# A minibinder against an McjB C-terminal domain protein

The surface covered by this 65-residue minibinder was built from helices, strands and loops, with nonpolar side chains lying among acidic and basic ones. It belonged to a microcin J25-processing protein McjB C-terminal domain-containing protein from Hyphomicrobiales.

Target sequence: MRRLIWWHARLLPAIVGGRDLQAVLRYTDVRPDPAFAGMPAEAIAGWVMAATRKPWLMRKRRCLRQGLLGMRFMRLAGHDPELHFGIDRRSLAGPTVAAHCWVVLAGRPVLNDILEDMEPLHVWRPT

Starting binder sequence: SPVSEVKRAFFGRAAEFLAPAGVAQHERVKAALAEFARVSSDPSVSDRETRRVTDETANLVMDLF

In silico complex, binder last:
Amino acid sequence: MRRLIWWHARLLPAIVGGRDLQAVLRYTDVRPDPAFAGMPAEAIAGWVMAATRKPWLMRKRRCLRQGLLGMRFMRLAGHDPELHFGIDRRSLAGPTVAAHCWVVLAGRPVLNDILEDMEPLHVWRPT
Amino acid sequence: SPVSEVKRAFFGRAAEFLAPAGVAQHERVKAALAEFARVSSDPSVSDRETRRVTDETANLVMDLF
Repeated sequence: MRRLIWWHARLLPAIVGGRDLQAVLRYTDVRPDPAFAGMPAEAIAGWVMAATRKPWLMRKRRCLRQGLLGMRFMRLAGHDPELHFGIDRRSLAGPTVAAHCWVVLAGRPVLNDILEDMEPLHVWRPT
Repeated sequence: SPVSEVKRAFFGRAAEFLAPAGVAQHERVKAALAEFARVSSDPSVSDRETRRVTDETANLVMDLF
């Protein structure tokens, strides 16, 4: 799994195209694969963060791409995570709007932290 | 229709939060969200034009992340 996450992190712009929100979110709509059964969600999150560590690798849409990777590979391992989207309320008064996304499993964040003043936009749950 | 429930919910919520923001650099995203709302609620707009507006809006919103 770790090497596959590494390749997906580099090929993700080509794999999903990044132009249609629903097509981007369908990247997470996968069935469990017995080959990945028993992989802990925290280990998957760590491998996603390690694979995306380089700042120049994901200059745009970094937290979205990290969330998409976490969602896909946690589902392949048999977990049922959710992808949460929010806007930082403090950024509405500033020069740029800051949006953020994070992965939730069993009511707790497992990939990316929840910021204190996040206004919820949407929760994505693949079928 | 090129407009899904996910896009309606996501962009509708985003438009609601950006509406009170009076900062000029948000105007492009706000204009795209307003155009999406107009196009997605008008059955006389072609599926091609609806998809063009929807995809443009999605790119601007996803670039916030």

The binder's first helix lay against target Leu21, Phe85 and the strand running from Glu119 to Trp124. The following binder loop met target Pro95 to Val97, while the third helix faced target Arg19, Asp20 and Arg61. All structures and shifts in binding described here were computed, and none was checked by experiment.

Each candidate was made from the template, meaning the best design up to that point, and compared with it. Changes were always in the binder, and target residues are identified as such.

## 1. Lysine in place of Arg13

Lysine in place of Arg13, in the first helix, was predicted to be harmless. Arginine had formed a salt bridge with target Glu119 and a hydrogen bond to the backbone of target Pro120. Lysine kept only the packing against target Leu121, suggesting that the polar links were dispensable. The template stayed the same.

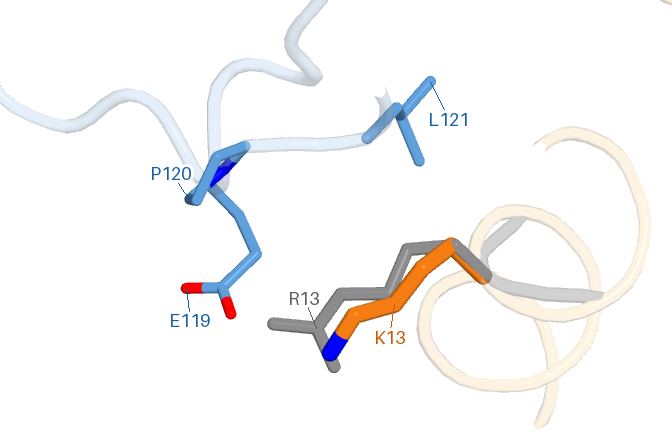
Lysine (orange) in place of binder Arg13 (gray), with target Glu119, Pro120 and Leu121 (blue). In every panel, a dashed line is a polar contact in that particular model; a bond that most other predictions lack is treated as absent in the text.

## 2. Alanine in place of His26

With alanine in place of the loop residue His26, predicted affinity hardly moved, and the change was not kept. Histidine had rested against target Thr96 and Val97 and hydrogen-bonded to the latter's backbone. Alanine merely grazed that valine, but binder Gln25 took up a bond to its backbone, perhaps compensating.

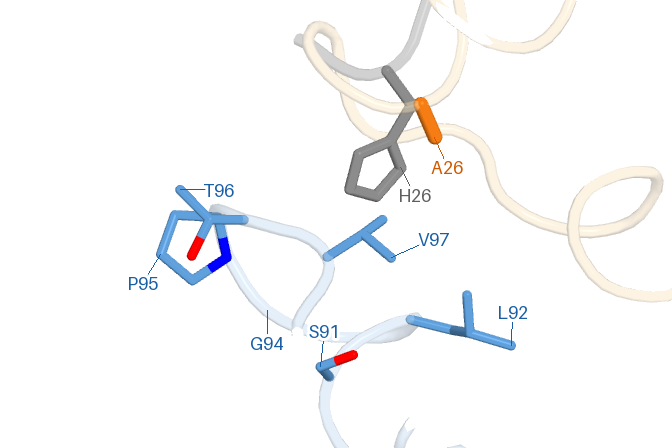
Alanine in place of binder His26, with target Pro95, Thr96 and Val97.

## 3. Arginine in place of Ala9, proline in place of Ala14

A candidate with arginine in place of Ala9 and proline in place of Ala14 ranked lower. Both first-helix alanines had made only glancing contact near target Leu121. No reliable bound structure emerged to explain the result. Proline lacks an amide hydrogen and may have disrupted the helix, but neither change was tested alone.

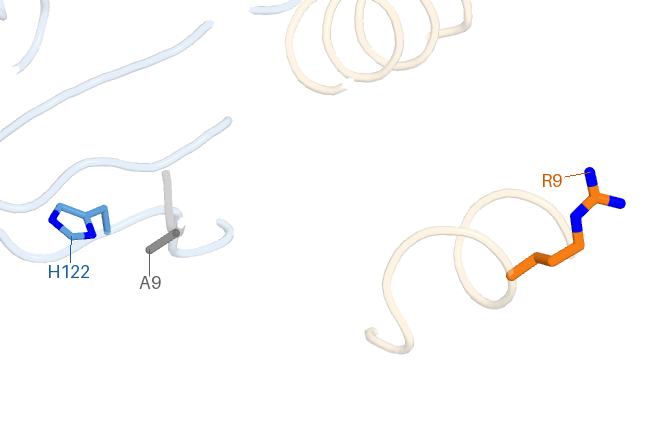
Arginine in place of binder Ala9, overlaid on the template's pose, with target His122.

## 4. Tyrosine in place of Phe65

Tyrosine in place of Phe65, the binder's C-terminal residue, was expected to reduce affinity. The phenyl ring had nestled among target Cys63, Phe85, Ala99, His100 and Cys101. The candidate could not be placed with confidence; plausibly, this largely nonpolar pocket offered the added hydroxyl too little room or no bonding partner.

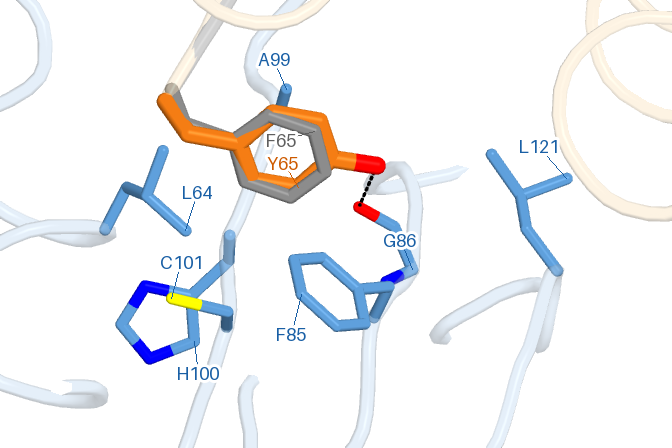
Tyrosine in place of binder Phe65, with target Phe85, Ala99, His100 and Cys101.

## 5. Valine in place of Arg13, tyrosine in place of Gln25

Valine in place of Arg13, together with tyrosine in place of the loop residue Gln25, came out far behind in the prediction. Glutamine had only skimmed target Pro95 and Thr96, and the new binding geometry was uncertain. Short, branched valine suits helices poorly and may have failed to reach target Leu121, though tyrosine could share the blame.

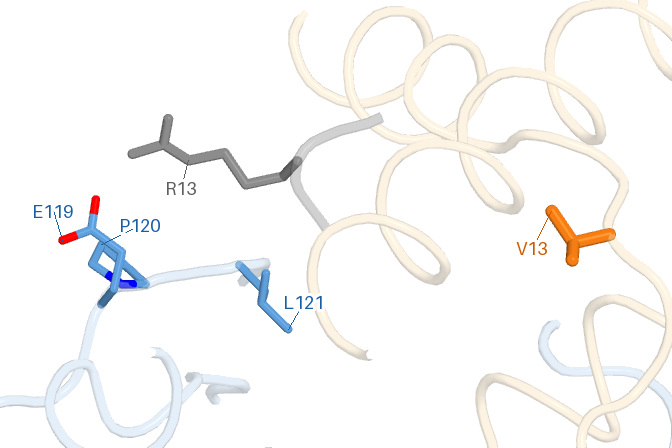
Valine in place of binder Arg13, overlaid on the template's pose, with target Glu119, Pro120 and Leu121.

## 6. Aspartate in place of Met62

With aspartate in place of Met62, in the third helix, predicted affinity fell steeply. Methionine had fitted against target Leu21, Val24 and Leu64, flanked by target Arg19 and Arg61. No dependable complex was obtained. Burying a carboxylate in this greasy patch probably cost more than the nearby arginines could repay.

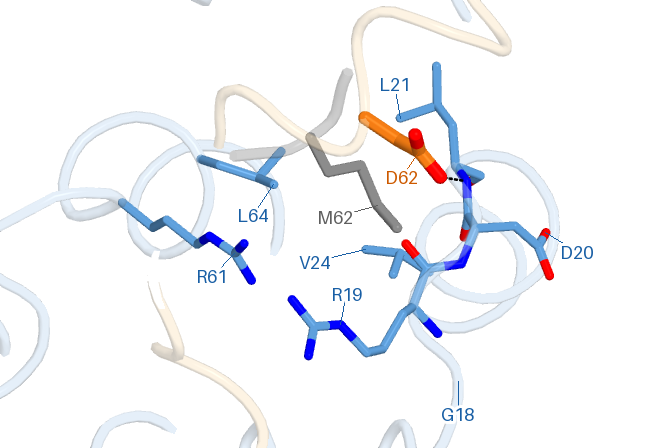
Aspartate in place of binder Met62, with target Leu21, Val24, Arg61 and Leu64.

## 7. Glutamine in place of Lys7, leucine in place of Met62

The candidate carrying glutamine in place of Lys7 and leucine in place of Met62 ranked far higher and became the template. In the first helix, glutamine gave up lysine's salt bridge to target Asp20 but stayed against target Leu21. Leucine retained methionine's contacts with target Leu21, Arg61 and Leu64, losing those with target Arg19 and Val24.

These contacts did not explain the gain. Leucine has less flexibility to lose on binding, and glutamine sheds water more easily than lysine, but this pairing could not separate their contributions.

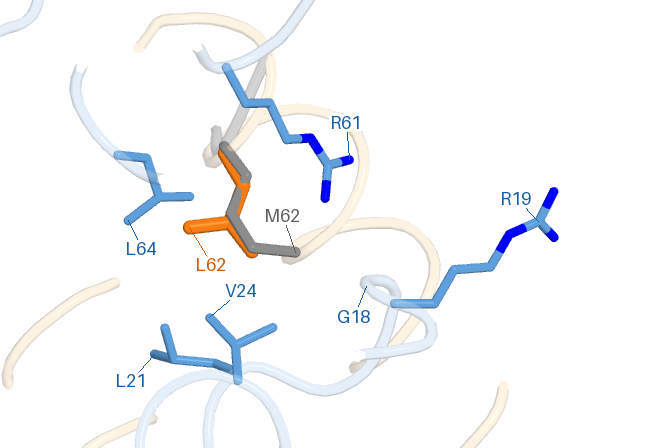
Leucine in place of binder Met62, with target Leu21, Val24, Arg61 and Leu64.

## 8. Leucine in place of Arg13, lysine in place of Phe17

Leucine in place of Arg13 and lysine in place of Phe17, a helical turn apart, came out level in the prediction and were not carried forward. Leucine lost arginine's polar bonds but still touched target Leu121. Lysine surrendered phenylalanine's contact with target Ile87 and took over the salt bridge to target Glu119, so gains may have offset losses.

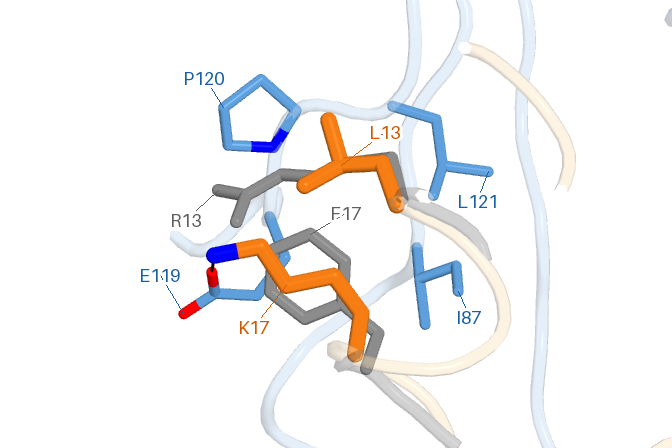
Leucine in place of binder Arg13 and lysine in place of Phe17, with target Ile87, Glu119 and Leu121.

## 9. Phenylalanine in place of Arg13, methionine in place of Phe65

Together, phenylalanine in place of Arg13 and methionine in place of Phe65 were predicted to be very harmful. The binder had no trustworthy placement. One change removed the charge facing target Glu119, and the other put a flexible chain where a flat ring had met target Phe85. Either could have been responsible.

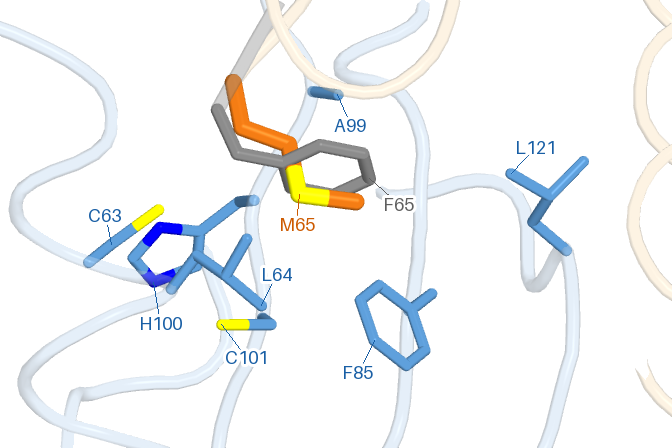
Methionine in place of binder Phe65, with target Cys63, Phe85 and Cys101.

## 10. Glutamate in place of Ala14, histidine in place of Phe17

Glutamate in place of Ala14, combined with histidine in place of Phe17, ranked far lower. Glutamate found no stable partner. Histidine only brushed target Ala93, whereas phenylalanine had lain against target Ile87 and Glu119. The binder shifted, losing first-helix contacts with target Leu21 and Trp124. This helix face may have become too polar, or the new acid may have been repelled by target Glu119.

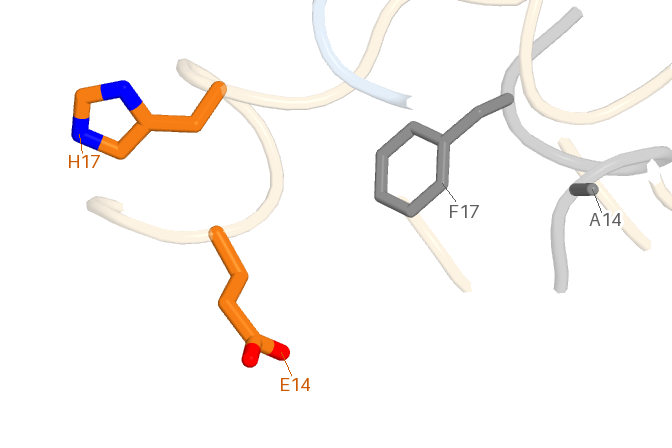
Glutamate in place of binder Ala14 and histidine in place of Phe17, with the template overlaid on the new pose.

## 11. Histidine in place of Arg13, glutamine in place of Leu62

With histidine in place of Arg13 and glutamine in place of Leu62, the candidate came out behind in the prediction. Histidine replaced the salt bridge to target Glu119 with a hydrogen bond. Glutamine kept leucine's packing partners and added hydrogen bonds to target Arg61 and the backbone of target Arg19. Those bonds may not have repaid the burial of an amide. Contacts with target Pro95 and Val97 were also disturbed, leaving the cause unresolved.

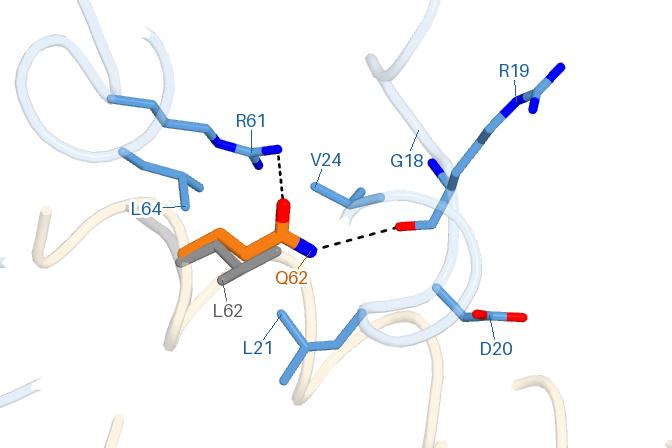
Glutamine in place of binder Leu62, with target Arg19, Leu21, Arg61 and Leu64.

## 12. Arginine in place of Leu18, valine in place of Phe65

Arginine in place of Leu18 and valine in place of Phe65 were jointly expected to reduce affinity greatly. The binder adopted a different pose, with arginine against target Lys60; the first-helix leucine had covered target Ile87 and Val97. Valine still occupied the pocket at target Phe85. Both changes removed nonpolar bulk, and either might have unsettled the original arrangement.

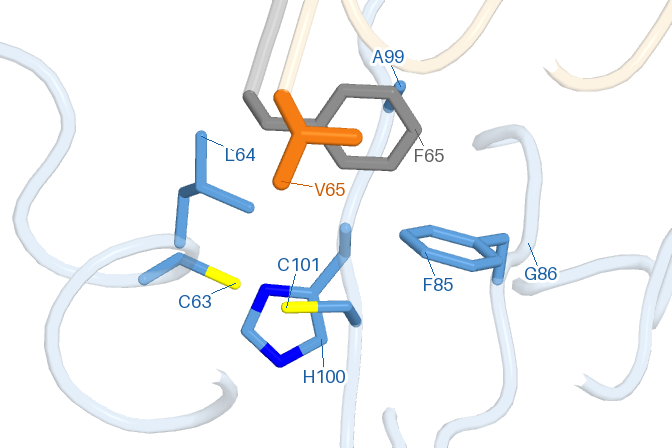
Valine in place of binder Phe65, with target Cys63, Leu64, Phe85 and Cys101.

## 13. Arginine in place of Asp55

Arginine in place of Asp55, in the third helix, was predicted to be helpful and entered the template. Aspartate had touched target Arg19 while holding its negative charge close to target Asp20. Arginine lay along target Gly18 and Arg19, and binder Ala58 settled against target Asp20 and Leu21. Since no new salt bridge appeared, relief of repulsion seemed the likeliest explanation.

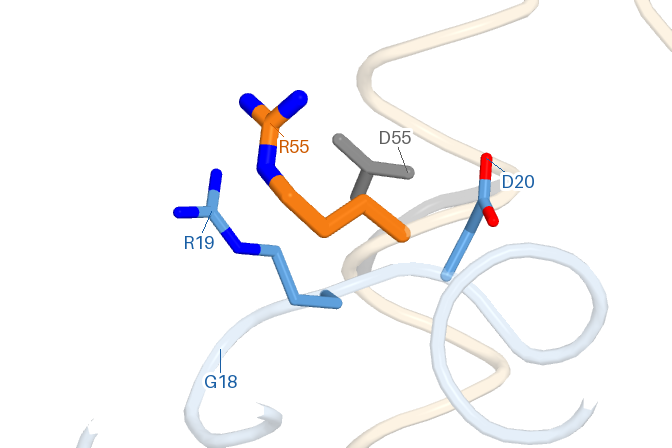
Arginine in place of binder Asp55, with target Gly18, Arg19 and Asp20.

## 14. Serine in place of Ala58

With serine in place of Ala58, a turn further along the third helix, predicted affinity rose, and this candidate became the template. Serine preserved alanine's contacts with target Asp20 and Leu21 and added a hydrogen bond to the latter's backbone. Binder Gln7 switched its own bond from that backbone to target Asp20. A small hydroxyl apparently suited this close approach.

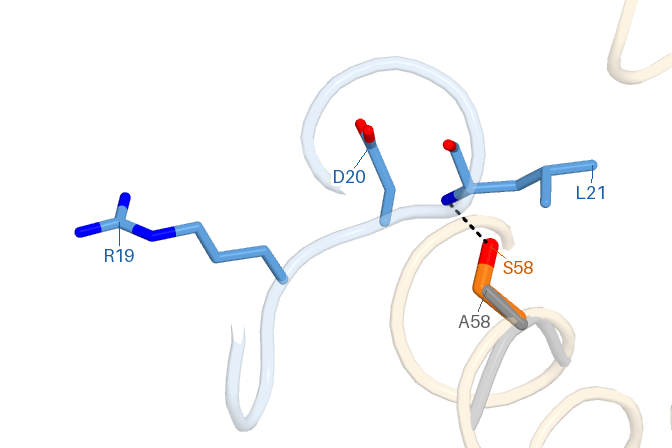
Serine in place of binder Ala58, with target Arg19, Asp20 and Leu21.

## 15. Asparagine in place of Arg55

Asparagine in place of Arg55 ranked about level, so the template kept arginine. Packing against target Gly18 and Arg19 gave way to hydrogen bonds with the backbone of target Gly18 and Asp20. That a neutral residue served equally well suggested that losing the acid had mattered more than gaining a positive charge.

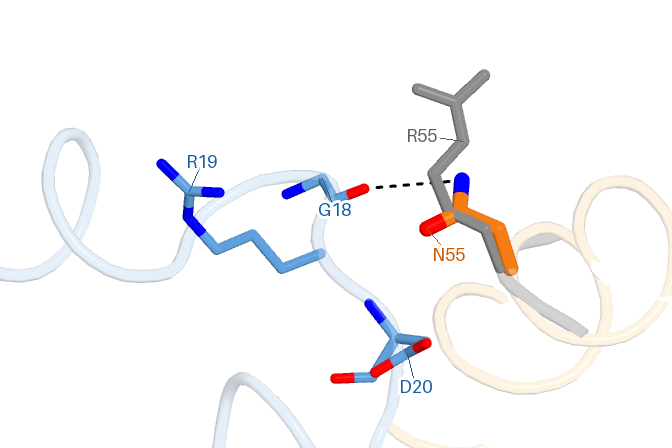
Asparagine in place of binder Arg55, with target Gly18, Arg19 and Asp20.

## 16. Lysine in place of Gln7

Lysine in place of Gln7, a return to the starting residue, came out far behind in the prediction. A salt bridge replaced the hydrogen bond to target Asp20, yet binder Ser4, Val6 and Arg55 lost contact with target Gln22, Leu25 and Gly18, respectively. The ion pair seemingly came at the expense of the surrounding fit. This reversal also implied that glutamine had contributed to the gain in candidate 7.

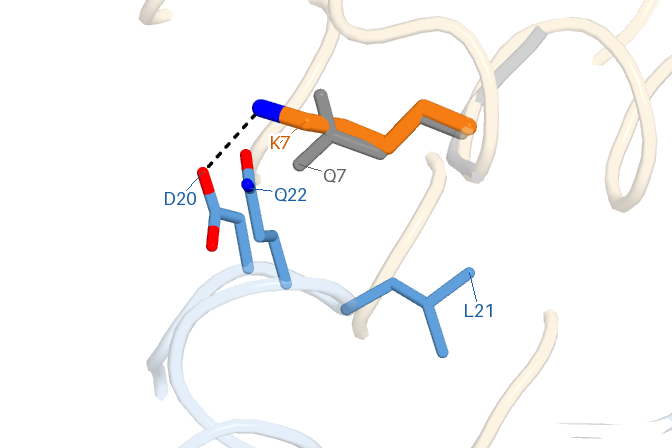
Lysine in place of binder Gln7, with target Asp20, Leu21 and Gln22.

## 17. Leucine in place of Gln7

Leucine in place of Gln7 was predicted to be harmful. It leaned on target Leu21 and Gln22 but could not hydrogen-bond to target Asp20, and binder Ser4 and Val6 lost their contacts with the adjoining target helix. Nonpolar packing alone appeared an inadequate substitute for the amide.

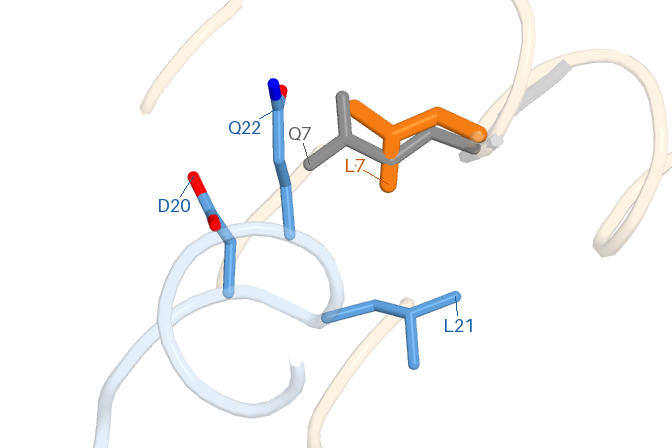
Leucine in place of binder Gln7, with target Asp20, Leu21 and Gln22.

## 18. Asparagine in place of Arg13

With asparagine in place of Arg13, predicted affinity fell sharply. Arginine had spanned target Glu119 to Leu121, whereas asparagine made no lasting contact, and the binder shifted toward the target loop around Gly94. Lysine and, in a paired change, leucine had both been tolerated while touching target Leu121. Asparagine was probably too short and polar to do the same.

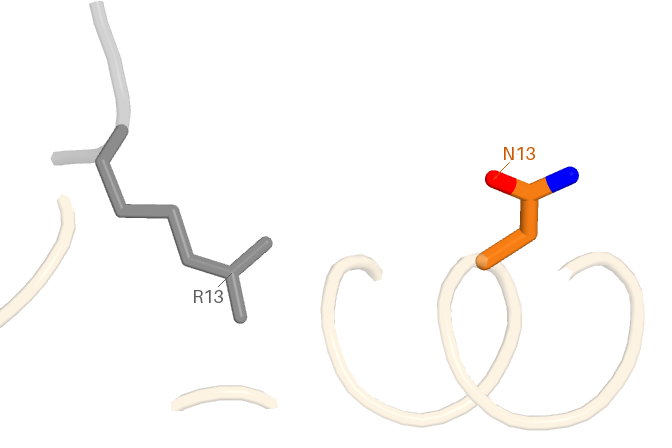
Asparagine in place of binder Arg13, with the template overlaid on the new pose.

## 19. Isoleucine in place of Gln7

The candidate with isoleucine in place of Gln7 ranked far lower. Isoleucine lost the hydrogen bond to target Asp20 and scarcely reached target Leu21, while binder Ser4 and Val6 parted from target Gln22. Branching next to the backbone may have prevented even the packing that leucine had managed.

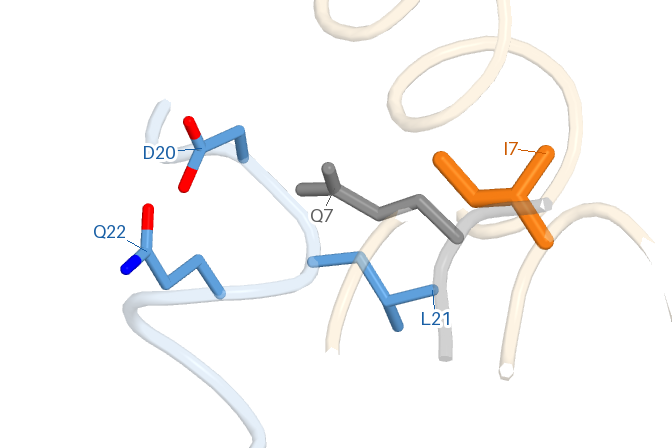
Isoleucine in place of binder Gln7, with target Asp20, Leu21 and Gln22.

## What the predictions favored

The best design overall was candidate 14, which ranked far above the start and had a confidently modelled interface. It carried glutamine in place of Lys7, arginine in place of Asp55, serine in place of Ala58 and leucine in place of Met62.

Final binder sequence: SPVSEVQRAFFGRAAEFLAPAGVAQHERVKAALAEFARVSSDPSVSDRETRRVTRETSNLVLDLF

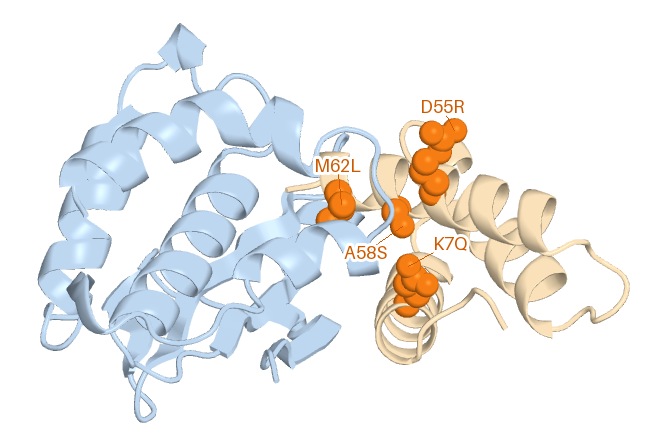
The whole final complex, with the target pale blue, the binder pale orange and side chains that differ from the start as orange spheres.

Around target Asp20 and Leu21, the predictions favored neutral hydrogen-bonding groups: glutamine at binder position 7 and serine at 58, accompanied by arginine or asparagine at 55. The nonpolar patches were best served by leucine at 62, although it was never compared alone with methionine, and phenylalanine at 65. Position 13 appeared to need enough aliphatic length to reach target Leu121, with a salt bridge optional.

Binder Val6, Phe10 and Phe11 supplied further packing, and Asn59 and Asp63 engaged target Arg61, but none of these was varied. Binder His26 could be trimmed to alanine at little predicted cost.

The predictions argued against lysine, leucine or isoleucine at binder position 7, asparagine at 13, aspartate at 55 or 62, and tyrosine at 65. On the weaker evidence of paired changes, they also discouraged proline or glutamate at 14, arginine at 18, glutamine at 62 and removal of the ring at 65.